# Nanobody mutations against a bacterial MmcQ/YjbR family protein

Target, a putative bacterial DNA-binding protein of the MmcQ/YjbR family: MAALHDKIRQICLDLPETFEQEAWGDPTFRVRNKIFCMVKQGDGRISAWIKAPEGMQQVLIDAAPERFFRPPYVGHKGWVGIRLDDAPDWAEVVMHVRRSYDLIAPEKLRRQKDDPDKRE

Starting binder, a 122-residue nanobody (VHH): QVQLQESGGGLVQAGGSLRLSCAASGTISGINFMGWYRQAPGKERELVAGIDIDGGTKYADSVKGRFTISRDNAKNTVYLQMNSLKPEDTAVYYCAVELYFDADDGTFYQYWGQGTQVTVSS

The site on the target included strand residues Q21–A23, D26, R30, K34, I35, M38, K51 and W79, loop residues W24, G25, N33, V74 and K77, and the helix residue I104. Numbering runs sequentially along each chain and follows no antibody scheme.

All structures were modeled, and every effect on binding is a prediction drawn from them, not a measurement. Each candidate was made from, and compared with, the best design up to that point, called the parent. The starting nanobody could not be placed reliably on the target.

## I51L/K58E

In the binder's CDR2, I51 became its isomer leucine and K58 became negatively charged glutamate. Neither old residue had a known partner on the target. What I51L/K58E did, basically, was reduce predicted binding. The candidate's placement was also uncertain, leaving no contacts to explain the drop, and the starting design remained the parent.

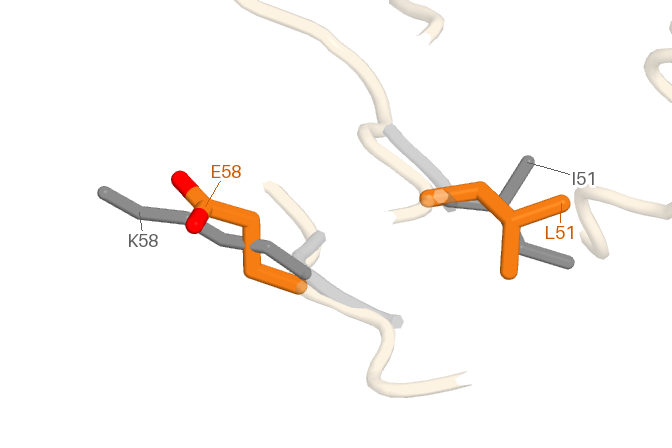
Close-up of I51L/K58E, with old side chains gray and new ones orange; target residues, blue in the close-ups, are too distant to appear here. Dashes in these pictures mark polar contacts in a single prediction; the discussion ignores those that don't recur across predictions.

## K58H/T107E

This candidate put histidine at K58 in CDR2 and glutamate at T107 in CDR3, both positions without established contacts. With K58H/T107E, the predicted affinity fell. The pair shifted the binder's charge in the negative direction, but with no dependable model of the complex, its effect could not be traced. It was dropped.

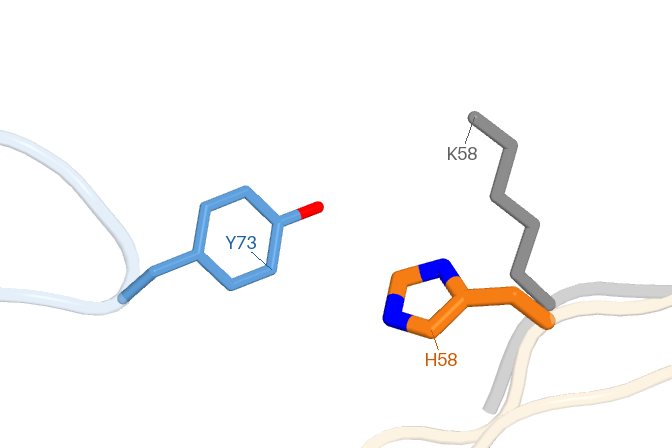
Close-up of K58H from K58H/T107E, with target Y73.

## D52N/F101R

D52N removed a negative charge from CDR2, and F101R replaced an aromatic ring in CDR3 with a long, positive side chain. What the old residues touched was unknown. Predicted binding by the D52N/F101R variant trailed that of the parent. Its position on the target was unresolved too, so the cause stayed open and neither mutation was kept.

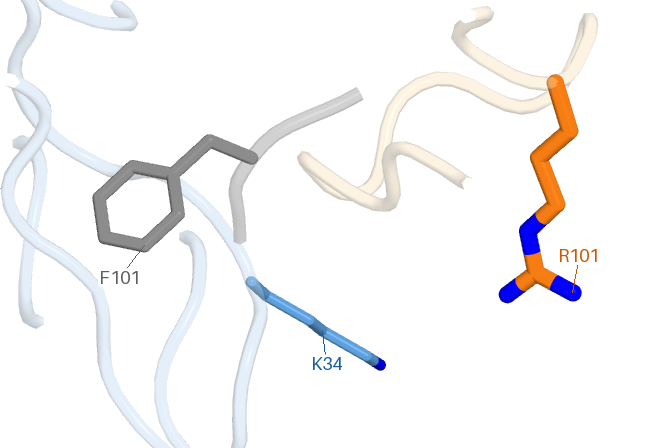
Close-up of F101R from D52N/F101R, with target K34.

## A103V/G106D

Two small CDR3 residues without assigned contacts were enlarged, A103 to branched valine and G106 to aspartate. For A103V/G106D, the predicted affinity was logged as worse. No trustworthy binding arrangement emerged, and the pair was set aside.

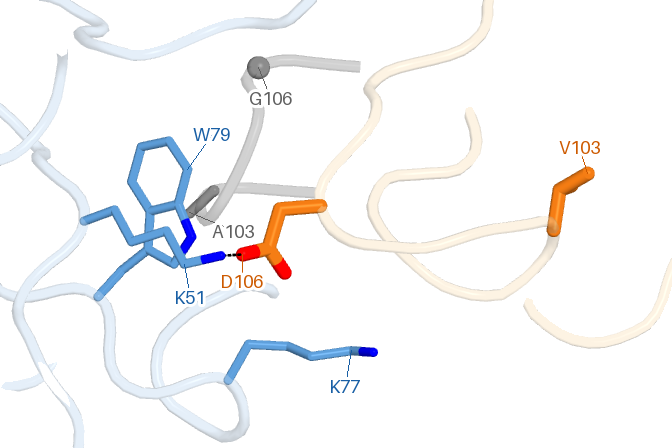
Close-up of A103V/G106D, with target K51, K77 and W79.

## G106D

Here the aspartate alone replaced CDR3 G106, whose surroundings in the complex were still undefined. What G106D did was lower predicted binding. The candidate again lacked a reliable placement and was discarded, but it showed that this mutation was unfavorable even without A103V.

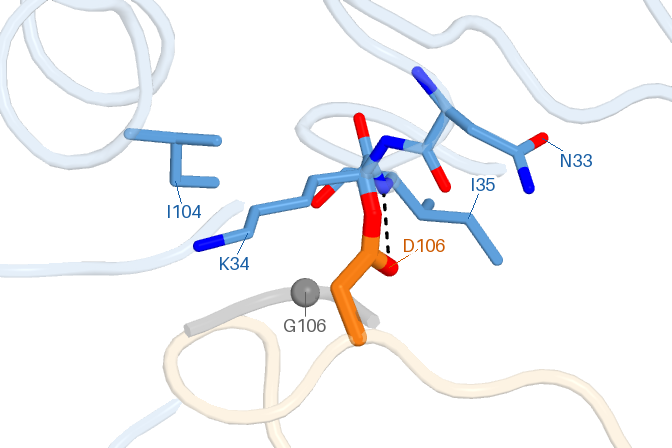
Close-up of G106D, with target N33, K34, I35 and I104.

## G106R

The same glycine, with no known target contact, became positively charged arginine. Through G106R, the binder's predicted affinity fell, and the complex stayed uncertain. Since both charges fared worse, the loop may have needed glycine's small size or its freedom to adopt unusual backbone angles. G106 stayed.

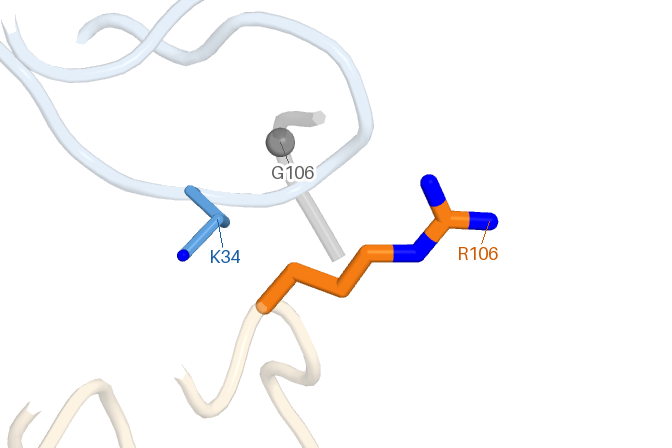
Close-up of G106R, with target K34.

## A103P/T107A

In CDR3, A103 became proline and T107 was trimmed to alanine; neither had defined contacts in the parent. Predicted binding by the A103P/T107A variant surpassed that of the parent, and it became the new parent.

The nanobody now had a credible position on the target. P103 rested against target V74, K77 and W79, with backbone hydrogen bonds to target K51 and W79, while A107 only grazed target K34. Proline restricts the backbone and offers a compact nonpolar ring, so it may have held CDR3 in a shape suited to this patch. The mutations came together, however, and their shares could not be separated.

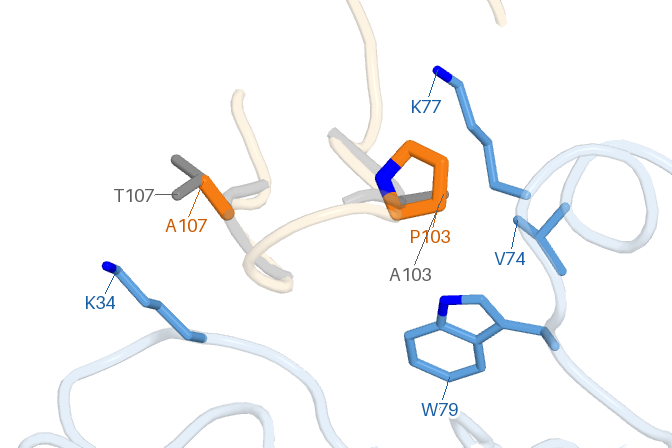
Close-up of A103P/T107A, with target K34, V74, K77 and W79.

## F101L/P103Y

This candidate made CDR3 F101 a smaller leucine and P103 a larger tyrosine. F101 had lain against the hydrophobic target residues I35, M38, V74 and W79, and P103 against V74, K77 and W79. Logged for F101L/P103Y: predicted affinity worsened. The candidate lost its dependable placement and was not kept. Leucine may have underfilled the patch, tyrosine may have disturbed the loop, or both.

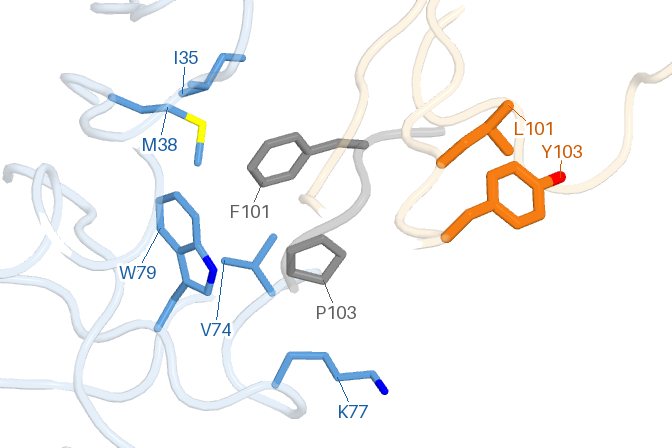
Close-up of F101L/P103Y, with target I35, M38, V74, K77 and W79.

## P103W

Tryptophan alone replaced CDR3 P103, which had touched target V74, K77 and W79 and made backbone hydrogen bonds to K51 and W79. What P103W did, basically, was cut predicted binding sharply. No reliable complex remained. The large indole plausibly crowded the spot while also giving up proline's backbone restraint, and the parent was retained.

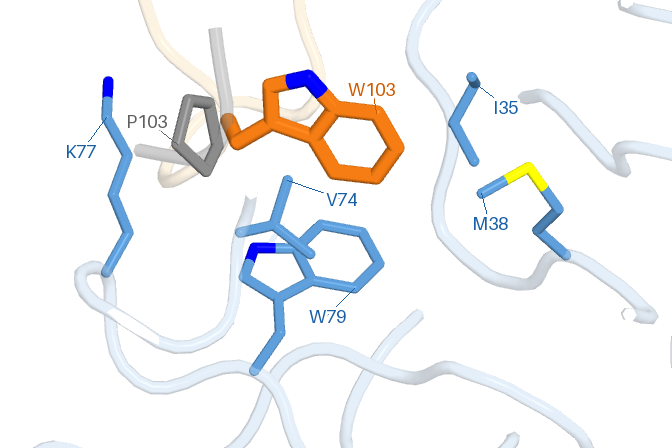
Close-up of P103W, with target I35, M38, V74, K77 and W79.

## P103I

Next, P103 became isoleucine, a more modest hydrophobic replacement for the ring lying against target V74, K77 and W79. With P103I, the predicted affinity fell, and the placement again became uncertain. Together with P103W, this suggested that hydrophobicity was not enough and that proline's compact shape or rigidity mattered. P103 stayed.

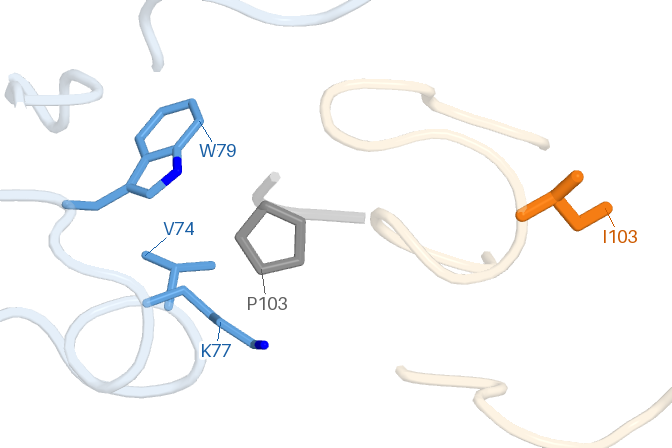
Close-up of P103I, with target V74, K77 and W79.

## F33V

In CDR1, F33 became the smaller valine. The phenylalanine had leaned on the target's loop residue W24. Predicted binding by the F33V variant far surpassed that of the parent, and the mutation was carried forward.

V33 still touched W24, so the contacts alone did not explain the gain. One possibility is that valine left the target's bulky indole more room to settle against the nanobody while keeping its surroundings nonpolar.

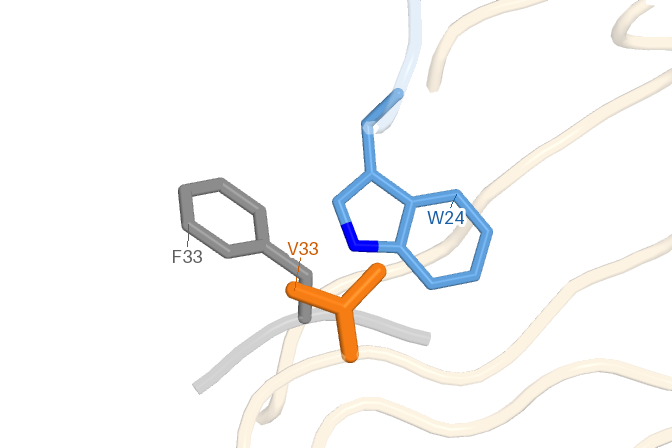
Close-up of F33V, with target W24.

## E98W/A107W

Tryptophans replaced both E98 and A107 in CDR3. E98 had lain against target W24 and hydrogen-bonded to it, while A107 had made only glancing contact with target K34. For E98W/A107W, the predicted affinity was logged as far worse. The binder could no longer be positioned reliably, and the pair was dropped. Added bulk at either position, or the loss of glutamate's hydrogen bond, could have been responsible.

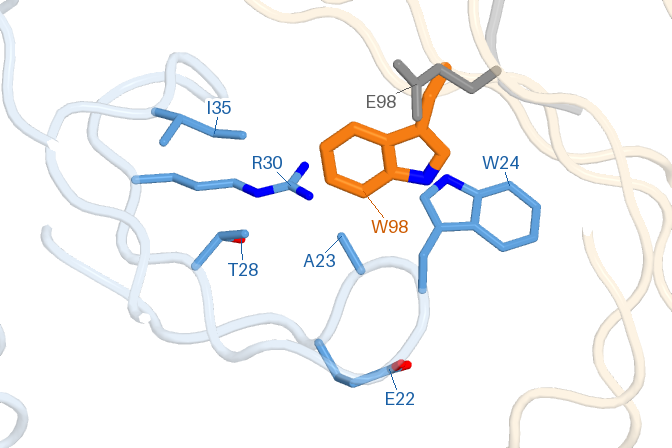
Close-up of E98W from E98W/A107W, with target E22, A23, W24, T28, R30 and I35.

## P103F/F108I

CDR3 P103, from the patch around target V74, K77 and W79, became phenylalanine. F108, which had covered target A23, R30 and I35, became isoleucine. What P103F/F108I did was greatly reduce predicted binding. The modeled complex became unreliable, and the parent was kept. The result fitted the earlier replacements of P103, but could not show what F108I did by itself.

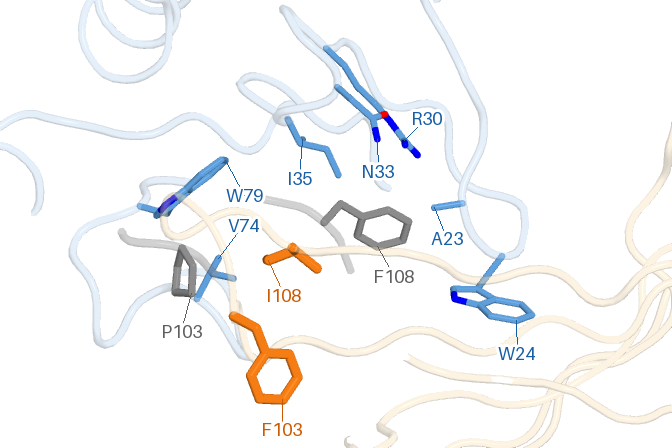
Close-up of P103F/F108I, with target A23, W24, R30, N33, I35, V74 and W79.

## V33N/D105F

V33 in CDR1 became polar asparagine, and D105 in CDR3 became phenylalanine. The valine had touched target W24, and the aspartate had formed a salt bridge with target K34. Through V33N/D105F, the predicted affinity fell steeply, leaving no convincing placement. The pair gave up both a nonpolar neighbor for the tryptophan and a counter-charge for the lysine, and either loss might have mattered. Neither mutation was kept.

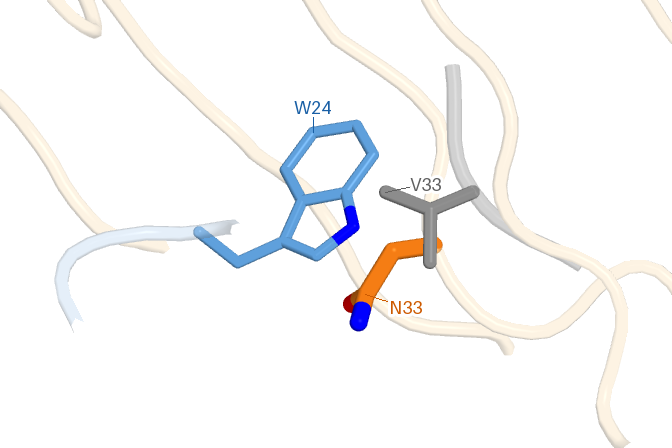
Close-up of V33N from V33N/D105F, with target W24.

## E98M

Methionine, similar in length but nonpolar, replaced CDR3 E98, which had both touched and hydrogen-bonded to target W24. Predicted binding by the E98M variant trailed far behind that of the parent.

M98 still lay against W24, but the hydrogen bond was gone. A tryptophan ring has an NH group that pairs well with a carboxylate, and nonpolar contact apparently could not substitute for glutamate's polar interaction. That reading also fitted E98W/A107W. E98 stayed.

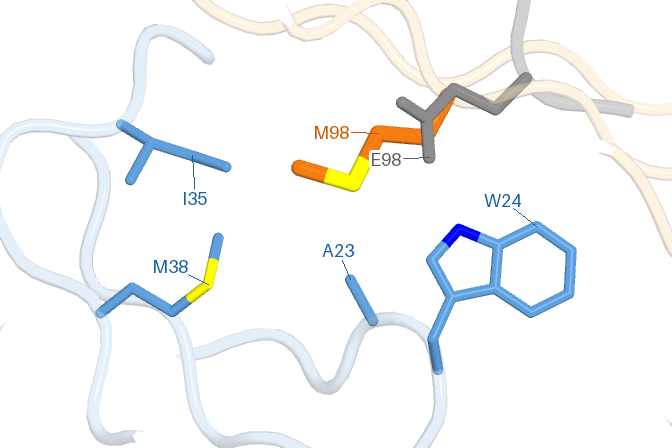
Close-up of E98M, with target A23, W24, I35 and M38.

## A107T/F108I

In CDR3, A107 returned to the original threonine and F108 became isoleucine. The alanine had brushed target K34, and the phenylalanine had spread over target A23, R30 and I35. Logged for A107T/F108I: predicted affinity improved. This candidate became the parent.

T107 hydrogen-bonded to K34, which alanine's side chain could not do, while I108 kept only the contact with I35. The new bond, a better fit of the smaller side chain, or both may have helped. Evidently the binder could do without T107A and could accommodate I108 when P103 was present.

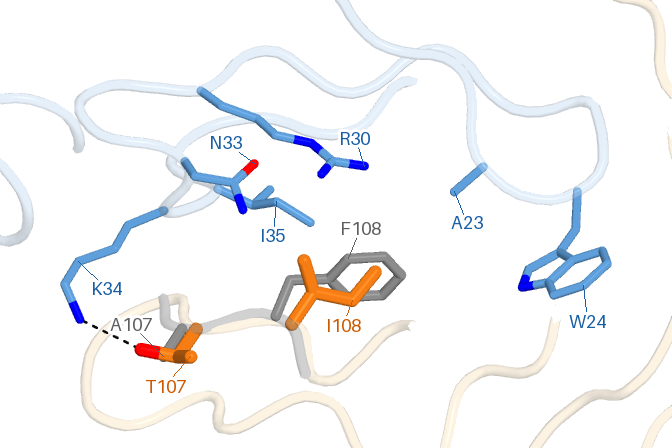
Close-up of A107T/F108I, with target A23, W24, R30, N33, K34 and I35.

## I31L

CDR1 I31, which had no consistent contact with the target, became leucine. What I31L did, basically, was reduce predicted binding by a wide margin.

L31 reached target M38 and Y73. Binder I53 and D54 also met Y73, with D54 forming a hydrogen bond. Meanwhile, the binder's framework residue Y37 lost its contact with target E22 and its hydrogen bonds to E22 and the W24 backbone. The nanobody seemed to have shifted toward Y73 at the expense of more valuable interactions, and I31 was retained.

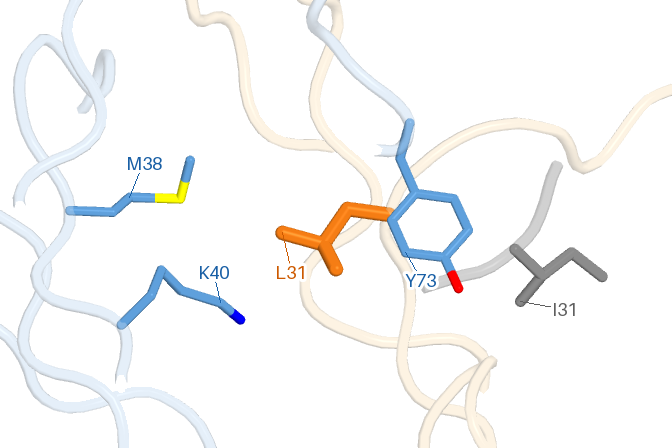
Close-up of I31L, with target M38, K40 and Y73.

## G35D

G35 in CDR1, which had only skimmed target W24, became aspartate. With G35D, the predicted affinity fell sharply.

D35 likewise made little contact with W24. Binder I108 gained a contact with target R30, but binder Y37 no longer lay against W24 and lost its hydrogen bonds to target E22 and the W24 backbone. A charged side chain where glycine had left space probably unseated the tryptophan loop. The mutation was not kept.

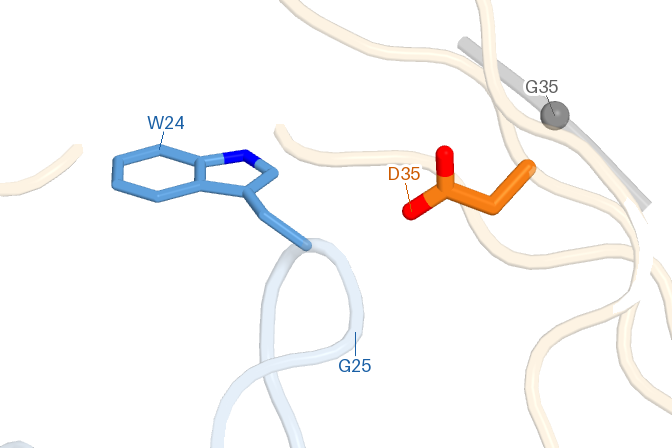
Close-up of G35D, with target W24 and G25.

## The resulting design and what the target favored

The best design overall was the A107T/F108I candidate: QVQLQESGGGLVQAGGSLRLSCAASGTISGINVMGWYRQAPGKERELVAGIDIDGGTKYADSVKGRFTISRDNAKNTVYLQMNSLKPEDTAVYYCAVELYFDPDDGTIYQYWGQGTQVTVSS

With position 107 back to threonine, it differed from the start by F33V/A103P/F108I. Its predicted binding was far better than the starting design's, although the modeled interface was only moderately confident.

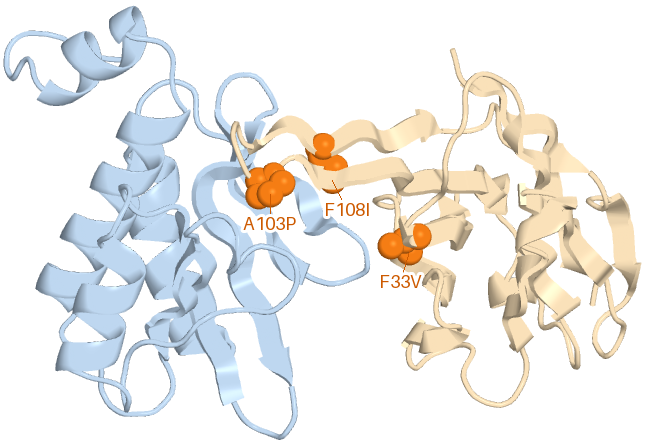
The whole final complex, with the target pale blue, the binder pale orange and side chains that differ from the start shown as orange spheres.

The predictions favored a close-fitting cradle for target W24, formed by binder V33, A96, E98 and the framework residues Y37 and L47. Position 33 did better with valine than phenylalanine, position 98 with hydrogen-bonding glutamate than methionine, and position 35 with glycine than aspartate. Around this cradle, binder Y37 hydrogen-bonded to target E22, binder K58 formed a salt bridge with target D26, and both bonded to the W24 backbone.

On the hydrophobic patch of target I35, M38, V74 and W79, the favored design used aromatic F101, compact and rigid P103, and aliphatic I108, with G106 pairing backbone to backbone with I35. The nearby target lysines met acidic or polar binder residues: D104 paired with K77 and made a backbone hydrogen bond to K51, while D105 and T107 engaged K34. Several of these roles rested on modeled contacts rather than single mutations.

The predictions argued against bulky replacements for P103, charges at G35 or G106, and loss of the hydrogen bond from E98. They also disfavored gaining contacts elsewhere, as I31L did at target Y73, at the cost of binder Y37's hold on target E22 and W24.